User: My target is a DUF2493 domain-containing protein: MTDVTDIFLPKRVFLFSGHMIDRPDRPKPRFPPEREDAVTKDIAGVLDRLQAGAVDLAVCSGACGSDLIFAELMLGRGAHVNLHLPFEPAVFVRDSVDFANANWRERFDAVRADPGARTIVLPEAQTADERQLSPYERTNLWMLERALSCGAQKVHFICVWDGAAGDGPGGTGHMVEAVEAAGGIAEPPIHPLGFTR

My starting minibinder is: MLELTREEAAEALRELAEDAKRKGDKEQFLVLSIFMRLLEEGARAFLKAESESVDILYMIDRFGTAYPIRLEDSAGLYRRFRARR

The predicted pose of the binder on its target:
């Protein structure tokens, strides 16, 4: 056997990062549940303009809110989705999906069951330096590394971000800088409260 | 396409990474480090000669997703590993 059987060679990679739906007790709104439809339309608008579809690989996590919205939109367009999780799915659901009520757990399960989706769990930290980062930070860095490995010029970074914080490793600001420095395209952030890009 | 053994893939990646380091090509060095990590995770490596001066290295993960890197003006990795067969 000299050839590889069926393989997927993505023509473009969408790297995604974004805010979760607000916890019910959050004192100041960042992504309140009533904003979901508007944020969905904003993400879909970017994907429509870029003609996202079956030649694309999406790289994201699976938290309630932005991640799952993005994953659902990409799967609906026939794209392949890699869901990167910092923990085994049962743990991740408790920490990052189920707290927001509504149907987010069901949507998480449905995304993972879609034939276009793959769930990839963060490997254990190997060094003291790695252990200084939270599993969420390490997952974001890992997502960035995996997207860039497809070819930096193929990478479009989309985010749902209020512009606050995010300079640390794996934060949204870091991801914007890293993608642009490598030759990819960072799309203007989508503000969860609806401010203009 | 030529499938590399794990040892051959490791050899190729180290050589490419040292070349990127000599040239100060930080972005290429990062990509090659990611490929080394993919290899450690069990990815398979394939070389393809695209033209006389261009090879493509594919790292294919356990899900069948291919991560290509285009090797222009390289040391002819495809020809070297082909010749060992």
């Amino acid at each position: 056997m000299t050839d590889v059987t069926d393989i997927f060679l993505p023509k473009r990679v969408f790297l995604f990062s974004g805010h979760m739906i607000d916890r019910p007790d959050r004192p100041k709104p960042r992504f309140p549940p009533e904003r979901e439809d508007a944020v969905t339309k904003d993400i879909a608008g970017v994907l429509d303009r870029l003609q996202a579809g079956a030649v694309d690989l999406a790289v994201c996590s699976g938290a309630c809110g932005s991640d799952l919205i993005f994953a659902e939109l990409m799967l609906g367009r026939g794209a392949h989705v890699n869901l990167h999780l910092p923990f085994e799915p049962a743990v991740f659901v408790r920490d990052s999906v189920d707290f927001a009520n509504a149907n987010w757990r069901e949507r998480f399960d449905a995304v993972r069951a879609d034939p276009g989706a793959r769930t990839i769990v963060l490997p254990e930290a190997q060094t003291a330096d790695e252990r200084q980062l939270s599993p969420y930070e390490r997952t974001n860095l890992w997502m960035l590394e995996r997207a860039l490995s497809c070819g930096a010029q193929k990478v479009h970074f989309i985010c749902v971000w209020d512009g606050a914080a995010g300079d640390g490793p794996g934060g949204t600001g870091h991801m914007v800088e890293a993608v642009e420095a490598a030759g990819g395209i960072a799309e203007p952030p989508i503000h969860p409260l609806g401010f203009t890009r | 396409m030529l499938e590399l053994t794990r040892e051959e893939a490791a050899e190729a990646l180290r050589e490419l990474a040292e070349d990127a380091k000599r040239k100060g090509d930080k972005e290429q060095f990062l990509v090659l480090s990611i490929f080394m990590r993919l290899l450690e995770e069990g990815a398979r490596a394939f070389l393809k000669a695209e033209s006389e001066s261009v090879d493509i290295l594919y790292m294919i993960d356990r899900f069948g997703t291919a991560y290509p890197i285009r090797l222009e003006d390289s040391a002819g990795l495809y020809r070297r590993f082909r010749a060992r067969r």

How does it sit on the target?

Reply: The structures are computed, and each effect comes from comparing predicted interfaces, not from measurement. The binder's third strand runs along a target loop, where G64 and A66 form backbone hydrogen bonds with target F8. Binder Y67 and P68 rest on target C150, F63 on target R118, I60 on target I7 and F46 on target V4. Along the binder's second helix, E27 meets target A182, I34 lies against target E145 and S149, and E41 forms a salt bridge with target R146.

User: In the first round, in what direction, if any, would R37V+F63W move binding?

Reply: Binder R37 has no stable partner, while F63, in a loop, leans on target R118. Predicted binding moves downward, so the start remains the baseline. The variant cannot be placed reliably on the target, and neither mutation can be blamed alone.

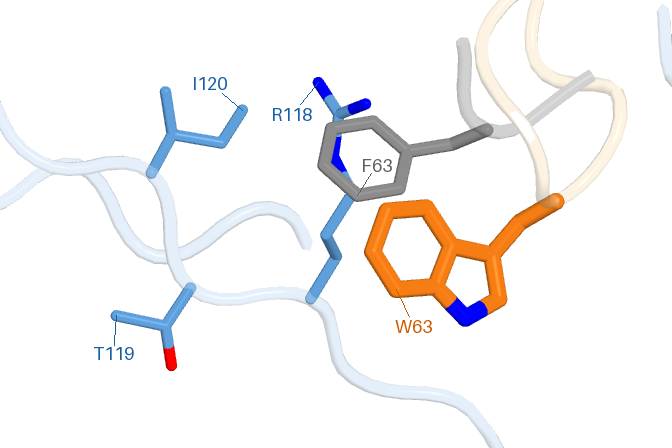
F63W is shown near target R118, T119 and I120, with the old side chain gray, the new one orange and target residues blue. Each close-up shows one of several predicted models, with close polar atoms joined by dashes; the description keeps to bonds found in a majority of the models.

User: Could T65S cost the binder some of its grip?

Reply: T65, on the third strand, grazes target F8, P10 and L57. Yes, the predicted grip loosens, and no dependable pose emerges. Serine lacks threonine's methyl branch, which may help keep the strand extended.

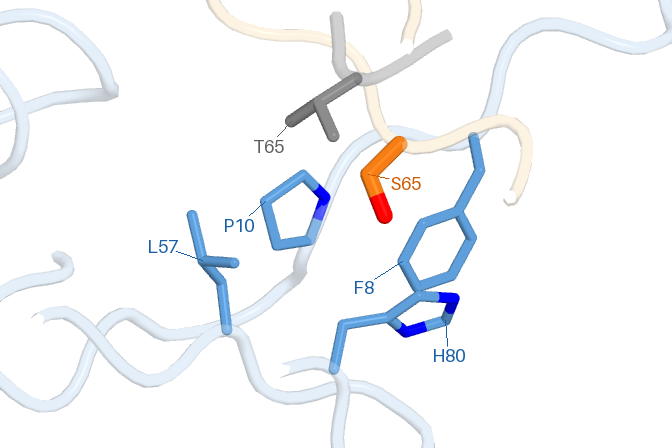
T65S is shown with target F8, P10, L57 and H80.

User: I need a binder at least as good as the baseline. Does V31I+E41M clear that bar?

Reply: Binder V31 brushes target S149, and E41 pairs with target R146. No, the variant is predicted to fall short. Its placement is uncertain. Methionine cannot form a salt bridge, but the bulkier isoleucine could also contribute.

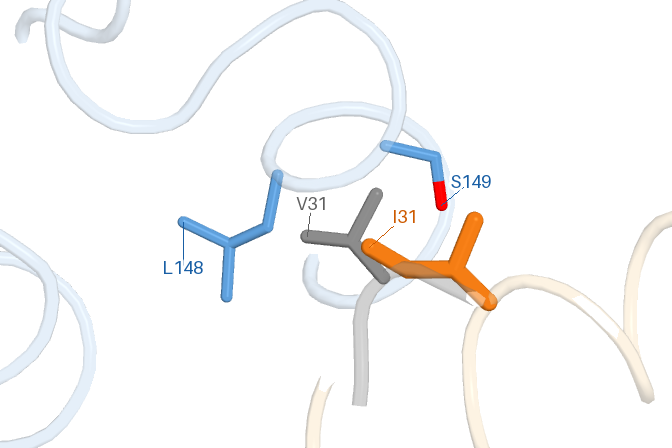
V31I is shown beside target L148 and S149.

User: Does E27G+S33R compromise recognition of the target?

Reply: Both sit on the second helix, where E27 touches target A182 and S33 has no lasting contact. No, predicted recognition improves greatly, and this becomes the baseline. Neither new residue holds a steady partner, so the contacts don't explain the gain. The added net positive charge might suit the area around target E145, but the two mutations' effects can't be separated.

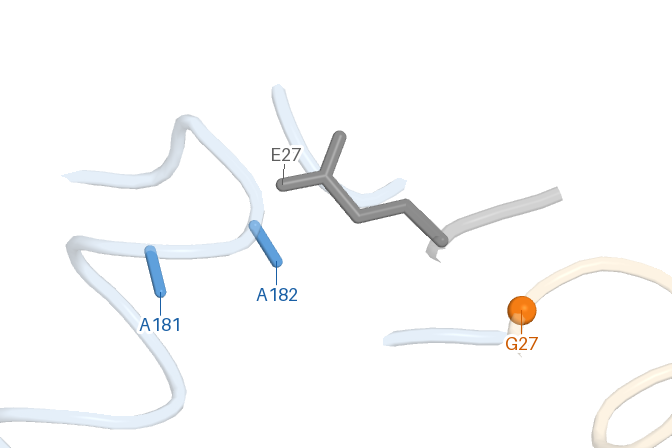
E27G is shown near target A181 and A182.

User: Which way, if any, would Y67F move binding?

Reply: In this baseline, Y67 lies against target R146 and C150. Expected binding goes down. Phenylalanine keeps both contacts, and binder R37 gains a salt bridge with target E130, so the cause is unclear. The tyrosine hydroxyl may suit these partly polar surroundings.

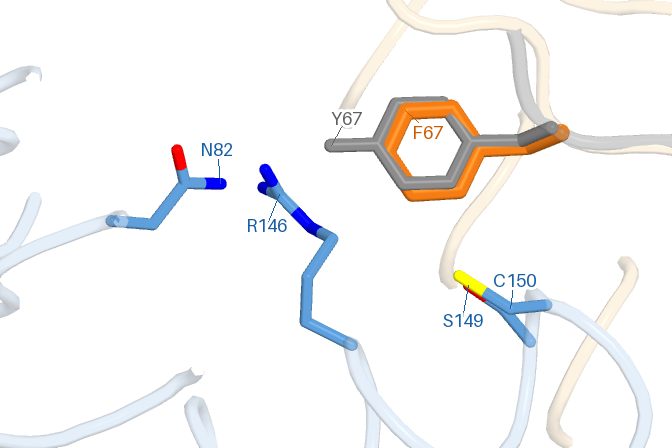
Y67F is shown with target N82, R146, S149 and C150.

User: Could T65I weaken the binder's hold?

Reply: T65 now rests on target P10. Yes, the modelled hold weakens. Isoleucine meets target R118 instead, and the binder shifts. Since serine also loses, this position may need threonine's combination of a small branch and a hydroxyl.

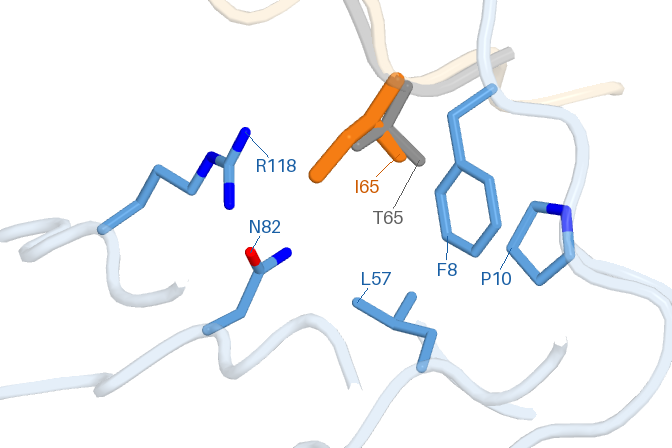
T65I is shown among target F8, P10, L57, N82 and R118.

User: Does R44N+F46H at least match the baseline?

Reply: On the first strand, R44 skims target D3, and F46 has no consistent contact in this baseline. No, the pair falls short in the predictions. Neither replacement engages the target, although binder R37 gains a salt bridge with target E130. The contacts offer no clear explanation.

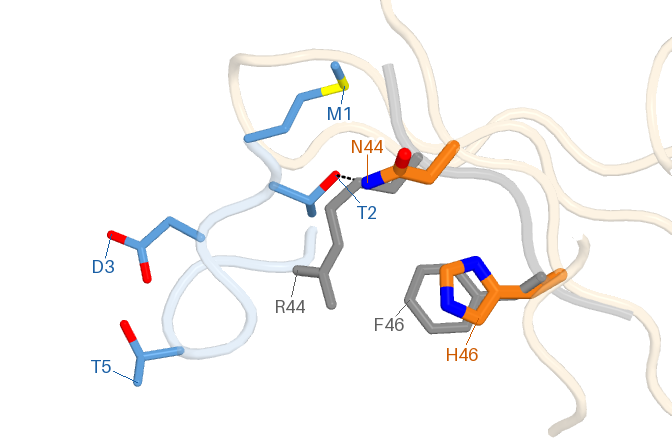
R44N+F46H is shown near target M1, T2, D3 and T5.

User: Does I34G impair recognition?

Reply: I34 presses on target E145 and S149 from the second helix. No, computed recognition improves greatly, and I34G joins the baseline. Glycine only grazes those residues, but binder F35 now reaches target S149 and L38 reaches target R146, while binder Y58 leaves target L9. Glycine usually destabilizes a helix, but here removing bulk probably lets its neighbors settle against the target.

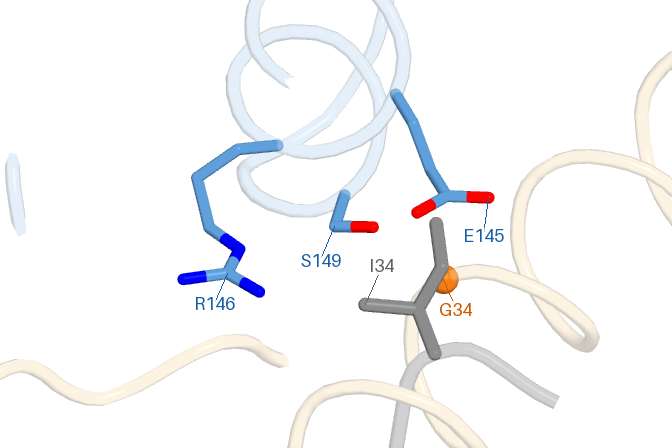
I34G is shown with target E145, R146 and S149.

User: In what direction, if any, would F63A take binding?

Reply: F63 covers target R118 and I120. Predicted binding goes sharply downward. Alanine still touches R118 but loses I120, and binder T65 loses a hydrogen bond to target R118. The ring probably supplies hydrophobic contact while helping to position the arginine.

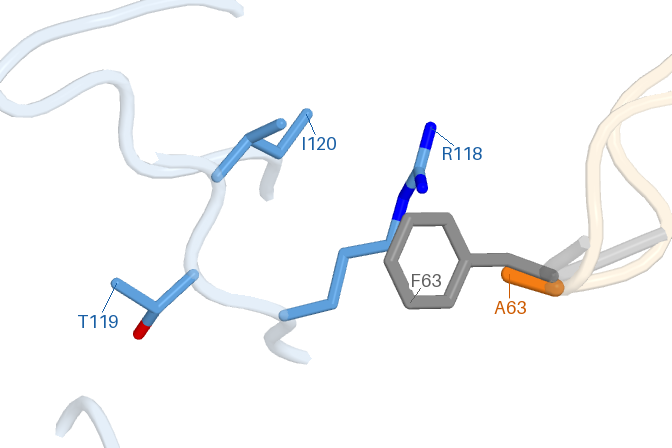
F63A is shown beside target R118, T119 and I120.

User: Could Y67Q cost the binder some grip?

Reply: Y67 now spans target R146, S149 and C150. Yes, the expected grip loosens severely, leaving no trustworthy pose. The milder loss with phenylalanine, on an earlier baseline, suggests that the ring matters most and the hydroxyl adds to it.

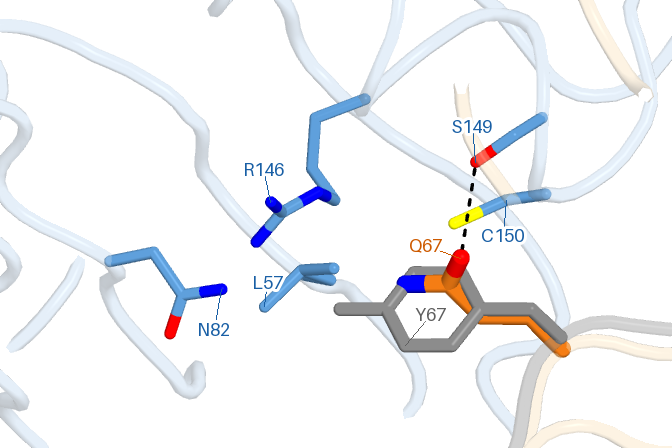
Y67Q is shown with target L57, N82, R146, S149 and C150.

User: I still need to equal the baseline. Does E41D clear that bar?

Reply: E41 hydrogen-bonds to target W142 and forms a salt bridge with target R146. No, the variant is predicted to fall far short. Aspartate holds neither partner, the binder shifts, and its R37 loses a salt bridge with target E145. New contacts with target M1, T2 and N82 don't compensate. The charge is unchanged, so shorter reach is the likely problem.

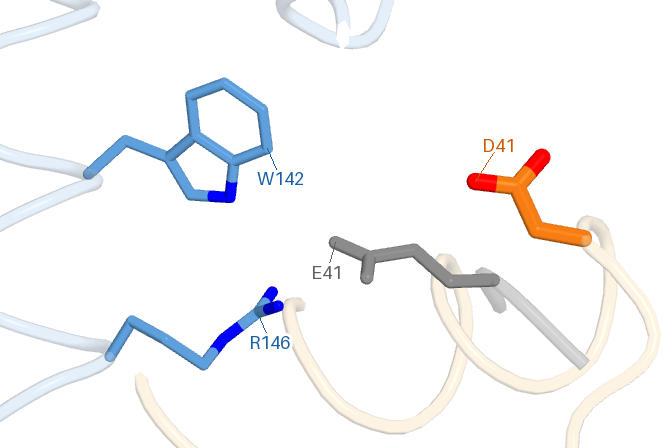
E41D is shown with target W142 and R146.

User: Does L30F+R37M compromise recognition?

Reply: Binder L30 sits on target L148, while R37 lies against target W142 and pairs with target E145. Yes, modelled recognition suffers. Binder F30 spreads over target L144, E145 and L148, M37 meets target P123 and W142, and E41 adds packing against W142. The lost salt bridge may outweigh the extra packing, though this round isolates neither mutation.

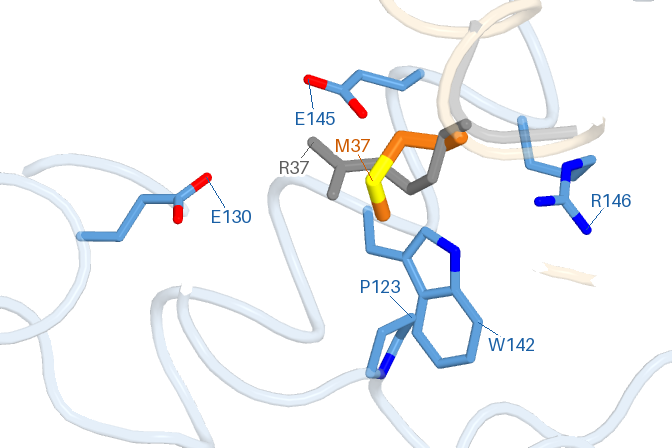
R37M is shown among target P123, E130, W142, E145 and R146.

User: Which way, if at all, would V31A shift binding?

Reply: V31 makes only glancing contact with target L148 and S149. Predicted binding moves upward, and V31A is carried forward. Alanine nestles against L148 and forms a backbone hydrogen bond to S149, while binder R33 reaches target E145. As at position 34, a smaller residue seems to let the helix sit closer.

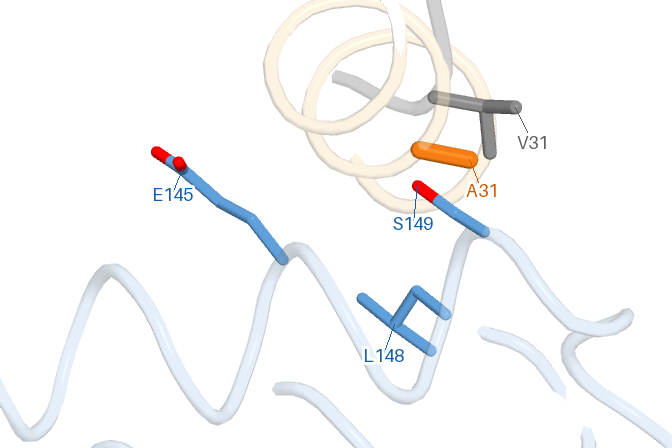
V31A is shown with target E145, L148 and S149.

User: Could A43F loosen the grip?

Reply: A43, in the loop after the second helix, has no regular target partner. Yes, the computed grip loosens greatly. Phenylalanine just brushes target R146. Contacts appear with target V4 and F8, but binder L30 and A31 leave target L148, and A31 loses its hydrogen bond to target S149. The bulky ring may lever that part of the helix away.

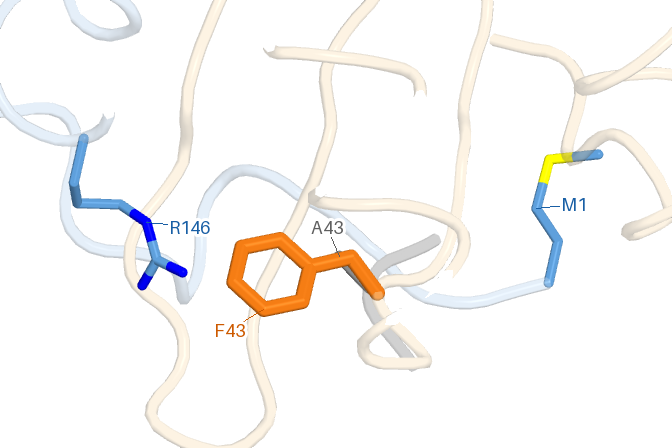
A43F is shown near target M1 and R146.

User: Is G64I at least as good as the baseline?

Reply: G64 makes a backbone hydrogen bond with target F8. No, the variant is expected to fall far short, and it has no reliable placement. A branched side chain may crowd the target loop or prevent a backbone shape that glycine allows.

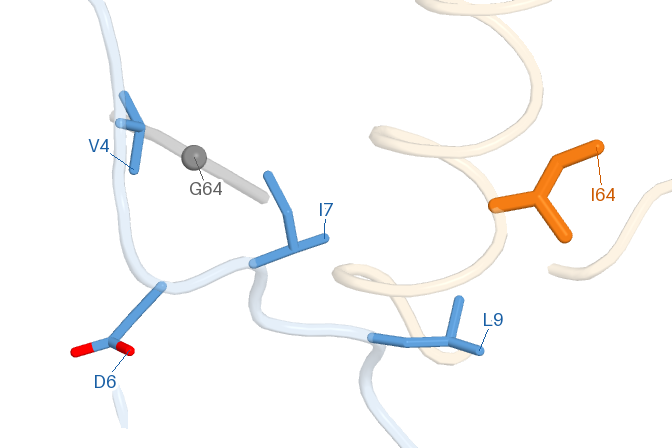
G64I is laid onto the earlier design's pose, near target V4, D6, I7 and L9.

User: Which design comes out best overall?

Reply: The one carrying E27G+V31A+S33R+I34G. It is predicted to bind far better than the start, with a confidently modelled interface. Its sequence is: MLELTREEAAEALRELAEDAKRKGDKGQFLALRGFMRLLEEGARAFLKAESESVDILYMIDRFGTAYPIRLEDSAGLYRRFRARR

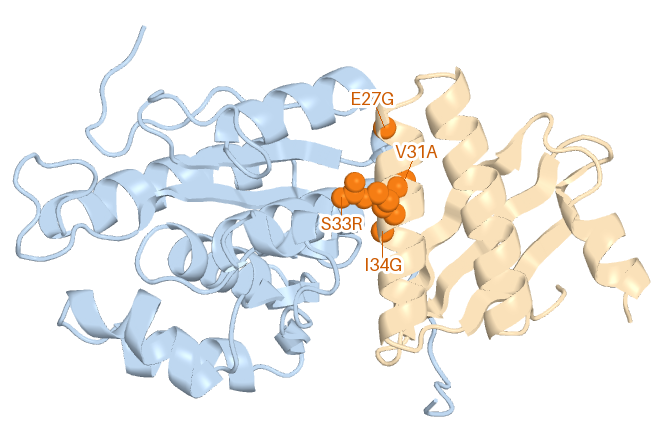
The whole final complex shows the target in pale blue and the binder in pale orange, with side chains that differ from the start as orange spheres.

User: What does this target want from a binder?

Reply: The predictions favor a strand paired with the backbone of target F8, plus a helix lying close against target W142 through S149. In and beside the binder's strand, they favor glycine at 64 and the backbone bond from A66, phenylalanine at 63 over target R118 and I120, threonine at 65 by target P10 and R118, and tyrosine at 67 across target R146, S149 and C150.

On the binder's helix, they favor small residues at 31 and 34, which apparently let L30, F35 and L38 pack around them. Long charged side chains complete that face: E41 reaches target W142 and R146, R37 pairs with target E130 and E145, and R33 pairs with target E145. Neither arginine is tested alone, and G27 is favored only together with R33.

The predictions argue against adding bulk at binder positions 43 or 64, shortening the acid at 41, removing the rings at 63 or 67, and swapping T65 or Y67 even for close relatives.